Target, a secretion system C-terminal sorting domain-containing protein from Porphyromonas gingivalis: MSQIAGYFSSDSGVYPNPVKDVLNIKHEGDFGVRIFDFSGRLVLSMENTRMIGVKFLTAGAYVIKLMTQGSTPAERFIKL

Starting binder, an 84-residue minibinder: SKAEKEIRRLVAEVLRKGERASKKEMKRLVRNFIRRVRKFQKSPATKLESKQLISQIEQGISKETIKRMLNAFEDQLIEDQRAQ

Predicted starting complex, target first:
Amino acid sequence: MSQIAGYFSSDSGVYPNPVKDVLNIKHEGDFGVRIFDFSGRLVLSMENTRMIGVKFLTAGAYVIKLMTQGSTPAERFIKL
Amino acid sequence: SKAEKEIRRLVAEVLRKGERASKKEMKRLVRNFIRRVRKFQKSPATKLESKQLISQIEQGISKETIKRMLNAFEDQLIEDQRAQ
């Protein structure tokens, strides 16, 4: 039975961390991508993409959240 | 190089024209710019960034964000030319 989780499964994730230019997403199925800065402000919203150009983001801590029907796994990453 | 100078010129033009542009005008400026630099988009990273930029302007992201994305895109376009 699948569960609604706030974390990526062992076979899913985002990399590299820290990241300079392109953030990669390993996750099965369709999803929306939402990236928030440290203060919780939405700074990027994309659909069904597994590569995110993050060069435009200022250095710091961010959260990436994948929006699916049953769960919203999230991960913190550091932008260099 | 000749390509690098042209890339810088095209980016400067978009930024200059975009300073007082409405959101609708900015969308048009960015789309036109992307078309004009397509020949310089050599790497997967640059092609990703152009697609991402189009997606963000369609969503009405702020001009501040678009300017940051244009500057980052310029850097990537230049890197593509030097990697050849």

The site comprises target strand residues V22, V43 to M46 and M51 to G53, with loop residues L42, T49, K55, F56 and T58. Helix 3 of the binder lies against the strands, and helix 4 meets target K55 and F56. All structures and outcomes come from computational prediction rather than measurement. Each mutant is compared with its parent, the best design so far.

## Mutant 1: Q52->E

Binder Q52 rests against target L44, M46 and G53 and hydrogen-bonds to the G53 backbone. The predicted effect of Q52->E on binding is strongly negative, and no reliable pose emerges. Glutamate probably fails because it puts a charge among nonpolar groups and lacks the amide's hydrogen-bond donor.

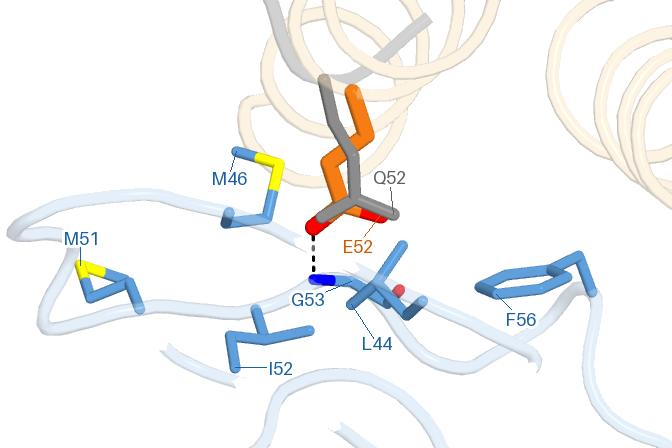
Q52->E near target L44, M46 and G53, with the old side chain gray, the new one orange and target residues blue. Each close-up shows one of several predicted models, with close polar atoms joined by dashes; the text follows the consensus of the predictions, so the two can differ.

## Mutant 2: Q56->M

Binder Q56 touches target L44 and hydrogen-bonds to the backbone of target S45. In the model, Q56->M appears to compromise binding, leaving the placement uncertain. Methionine cannot keep that bond, and in this background nothing seems to compensate.

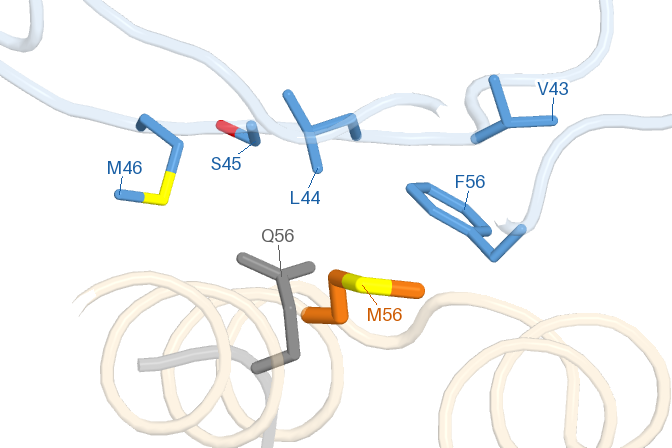
Q56->M beside target L44, S45 and F56.

## Mutant 3: D75->K/E79->Q

Binder D75 grazes target K55, while binder E79 forms a salt bridge with it. Owing to D75->K/E79->Q, the complex is predicted to weaken, and its pose is unresolved. Removing two acids and adding a base beside the target's lysine is probably unfavorable.

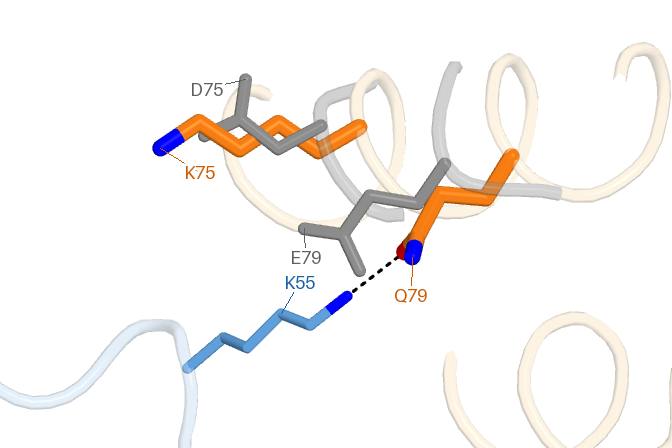
D75->K/E79->Q near target K55.

## Mutant 4: D75->Y

Here binder D75, at the fringe of target K55, changes alone. The binder carrying D75->Y underperforms the parent in predicted binding and has no dependable pose. The aspartate may attract the lysine even with little direct contact.

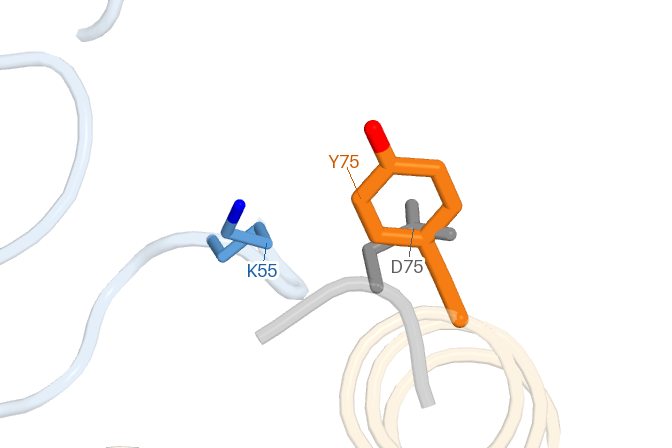
D75->Y near target K55.

## Mutant 5: A45->W/R68->E

Binder A45 has no persistent target contact, and binder R68 hydrogen-bonds to the backbone of target F56. The A45->W/R68->E variant is expected to bind far worse, and the model cannot place it with confidence. Tryptophan may be too bulky, or glutamate may fail to replace arginine as a donor.

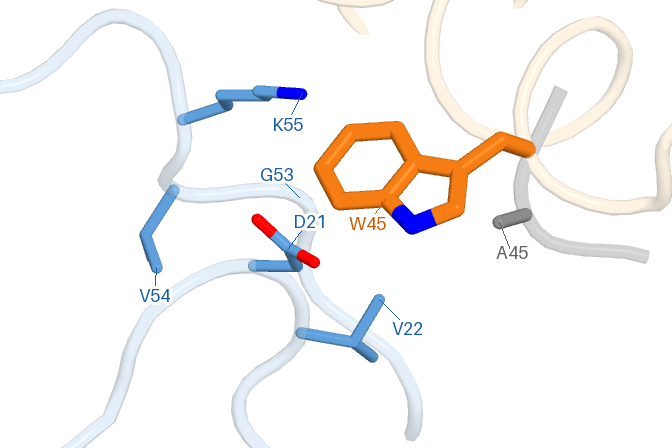
A45->W near target V22, G53 and K55.

## Mutant 6: L48->I/E49->L/T65->A

Binder L48 sits against target V22 and M51, binder E49 brushes target K55, and binder T65 meets target F56. The computed effect of L48->I/E49->L/T65->A is strongly negative, with no settled pose. Altered packing at two sites and a lost acid near the lysine could each contribute.

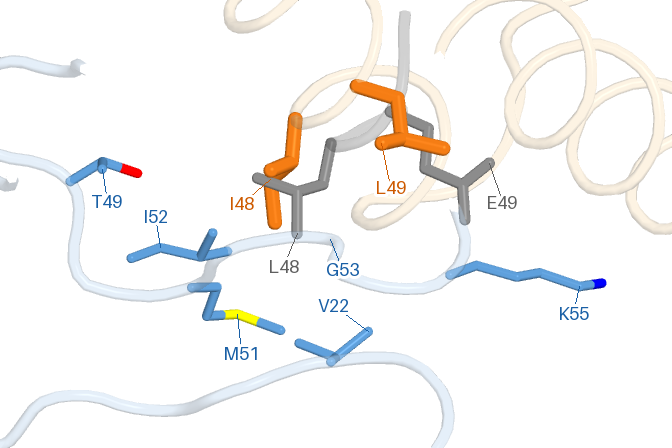
L48->I/E49->L near target V22, M51 and K55.

## Mutant 7: A45->I/Q56->M/Q76->E

Binder A45 lacks a steady contact, binder Q56 engages target L44 and the S45 backbone, and binder Q76 only skims target K55. In the prediction, A45->I/Q56->M/Q76->E appears to boost binding, and this mutant becomes the parent.

Binder I45 reaches target V22, binder M56 lies against target L44 and F56, and binder E76 forms a salt bridge with target K55. The bond to the target S45 backbone now comes from binder S55 instead of Q59, and binder I61 meets target L42. Since Q56->M alone is unfavorable, any benefit from its nonpolar packing apparently depends on the accompanying changes.

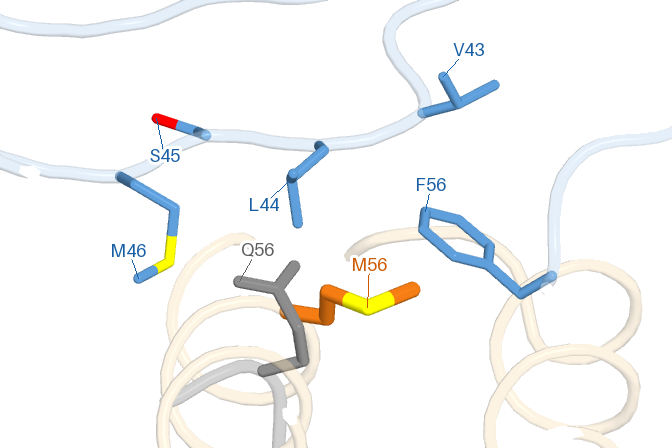
Q56->M among target L44, S45 and F56.

## Mutant 8: K5->R/Q59->N

Binder K5, in helix 1, makes no lasting target contact, and binder Q59 now leans on target S45. With K5->R/Q59->N, the modelled complex strengthens, and both changes are carried forward. Binder R5 stays off the interface and binder N59 still touches target S45, so the contacts do not explain the gain.

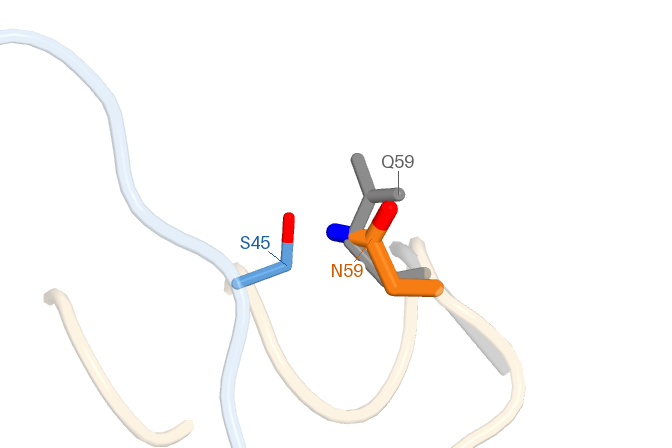
Q59->N beside target S45.

## Mutant 9: S55->R/T65->I

Binder S55 hydrogen-bonds to the target S45 backbone, and binder T65 contacts target F56. The binder carrying S55->R/T65->I falls short of the parent in predicted binding.

Binder I65 spans target R41, V43 and F56, and binder E64 gains a salt bridge with target R41. Binder R55, however, lies on target M46 without the backbone bond, a loss that may outweigh the added contacts.

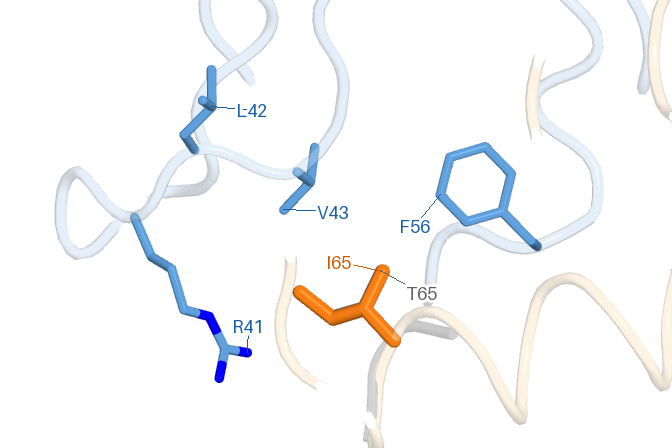
T65->I among target R41, V43 and F56.

## Mutant 10: L48->Q

In this parent, binder L48 rests on target M51 and I52. The L48->Q variant is predicted to bind worse.

Binder Q48 still touches target M51 and hydrogen-bonds to its backbone and to target T49. It leaves target I52, though, and binder Q52 loses its packing against target G53. The new polar bonds apparently do not replace leucine's hydrophobic fit.

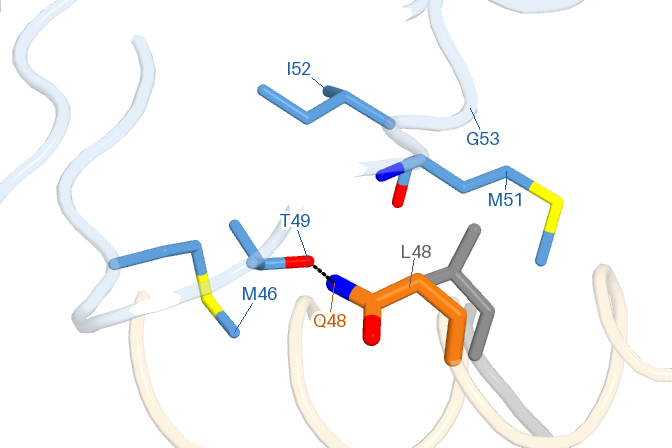
L48->Q near target T49, M51 and I52.

## Mutant 11: L48->N/Q52->E/R68->K

Binder L48 covers target M51 and I52, and binder R68 touches target T58. Binder Q52 contacts target L44, M46, I52 and G53, bonding to the G53 backbone. The predicted effect of L48->N/Q52->E/R68->K is strongly negative, and no credible pose results. Q52->E is very unfavorable alone in the starting binder and may suffice here, although losing the leucine probably adds to the cost.

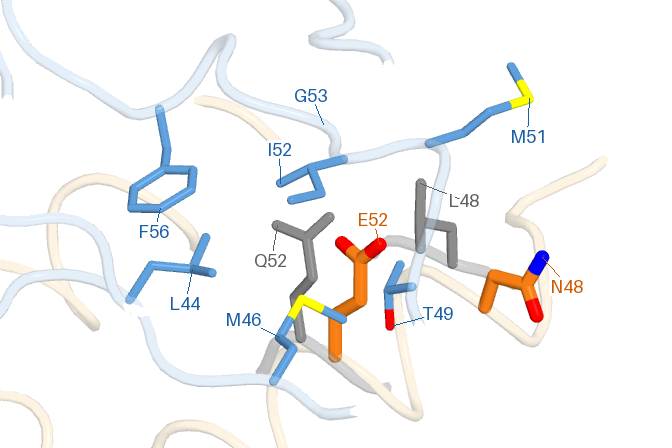
L48->N/Q52->E near target M46, M51, I52 and G53.

## Mutant 12: M56->Q/E76->Q

Binder M56 contacts target L44 and F56, and binder E76 pairs with target K55. M56->Q/E76->Q, which restores two starting residues, appears in the model to compromise binding severely.

The pose shifts. Binder Q56 and Q76 hydrogen-bond to the backbones of target S45 and F56, respectively, but the salt bridge is gone. Binder L48 leaves target I52, binder Q52 leaves target L44, and binder S55 loses its backbone bond. Methionine and glutamate probably help hold the parent's arrangement, though their shares cannot be separated.

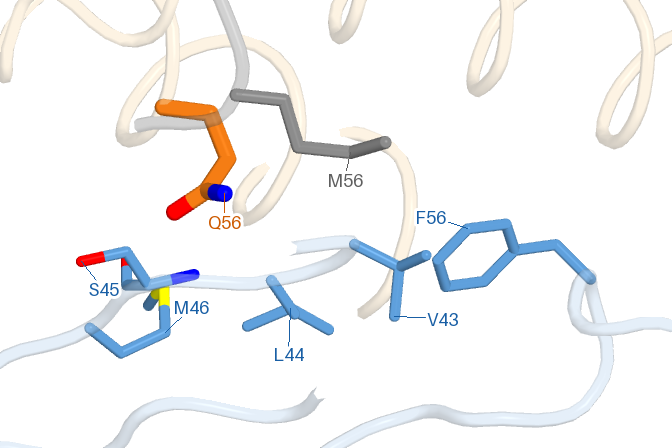
M56->Q beside target L44, S45 and F56.

## Mutant 13: M69->A

Binder M69, in helix 4, lies against target F56. Owing to M69->A, the complex is computed to strengthen, and this mutant becomes the parent.

Binder A69 still touches target F56, while binder Q52 gives up packing on target I52 and G53 but keeps its hydrogen bond. The contacts offer no clear explanation, though a smaller side chain may let the helix sit more comfortably against the aromatic ring.

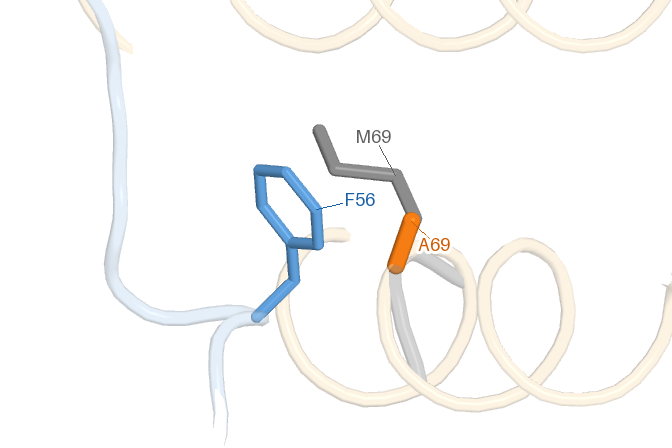
M69->A beside target F56.

## Mutant 14: S55->T

Binder S55 again supplies a hydrogen bond to the target S45 backbone. The binder carrying S55->T falls far below the parent in predicted binding.

Binder T55 touches target M46 and, like arginine at this position, lacks the bond. Threonine retains a hydroxyl, but its extra methyl group probably prevents the geometry that serine achieves.

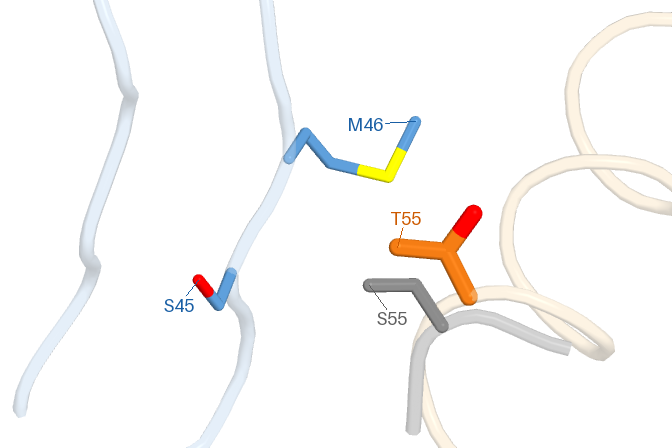
S55->T beside target S45 and M46.

## Mutant 15: Q52->R/A72->Y

Binder Q52 contacts target L44 and M46 and bonds to the G53 backbone, while binder A72 sits against target K55 and F56. The Q52->R/A72->Y variant is expected to bind far worse and yields no trustworthy pose. Arginine, like glutamate, brings charge into a nonpolar setting, and tyrosine may not fit the space alanine occupies. Either could be responsible.

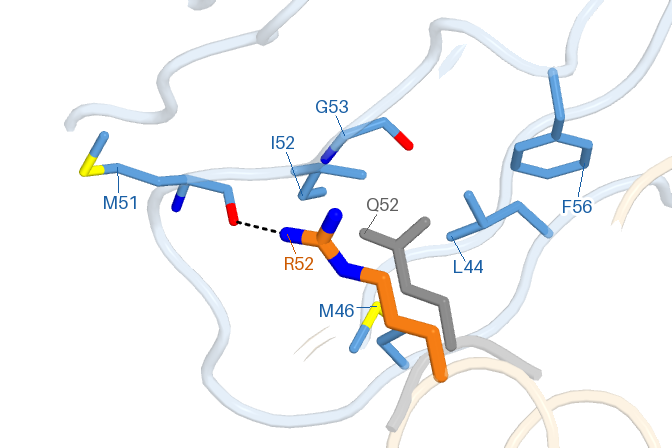
Q52->R near target L44, M46 and G53.

## Mutant 16: L48->A/E76->D

Binder L48 lies on target M51 and I52, and binder E76 forms a salt bridge with target K55. The modelled effect of L48->A/E76->D on binding is strongly negative.

Binder D76 keeps the bridge, but binder A48 has no steady contact. Binder M56 also leaves target L44, and binder A72 leaves target K55. Lost leucine packing is a likely cause, although the shorter acid may also pull the interface out of position.

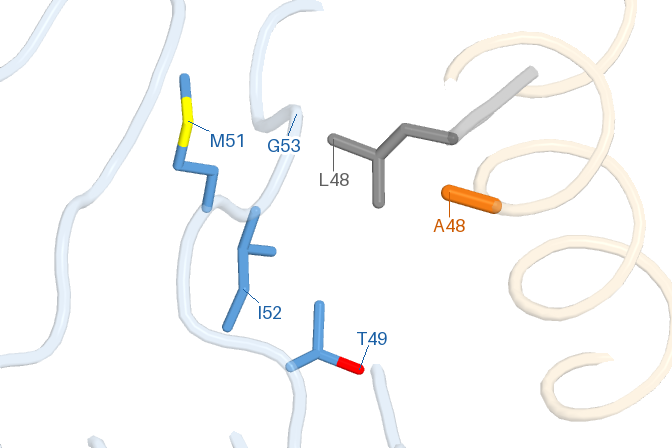
L48->A near target M51 and I52.

## Final design and preferences of the site

The best design is mutant 13: SKAEREIRRLVAEVLRKGERASKKEMKRLVRNFIRRVRKFQKSPITKLESKQLISMIENGISKETIKRALNAFEDELIEDQRAQ

It carries K5->R/A45->I/Q56->M/Q59->N/M69->A/Q76->E. Its interface is modelled with confidence, and its predicted binding is far better than that of the starting binder.

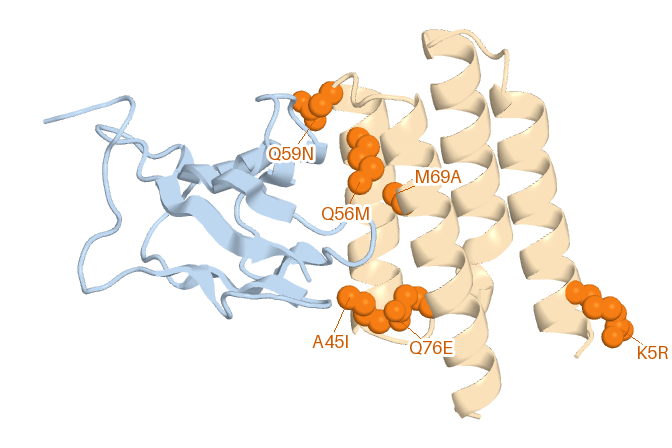
The final complex, with the target pale blue, the binder pale orange and side chains that differ from the start as orange spheres.

Along the target's strands, the predictions favor nonpolar packing combined with well-placed backbone hydrogen bonds. Binder L48 covers target M51 and I52, and binder I61 covers target L42 and V43. Neutral binder Q52 bonds to target G53, and small binder S55 bonds to target S45, with binder N59 alongside. Binder M56 spans target L44 and F56, but is favored only when introduced with I45 and E76.

At the target's loop, the predictions favor binder T65, R68 and the small A69 and A72 around target F56, and acidic side chains near target K55, with binder E76 making the salt bridge. They disfavor charge at binder position 52, polar or small replacements for binder L48, anything tried that is larger than serine at binder position 55, and removal of the acids near target K55. Added contacts do not help in these models when they come at the expense of the leucine's packing or the serine's hydrogen bond.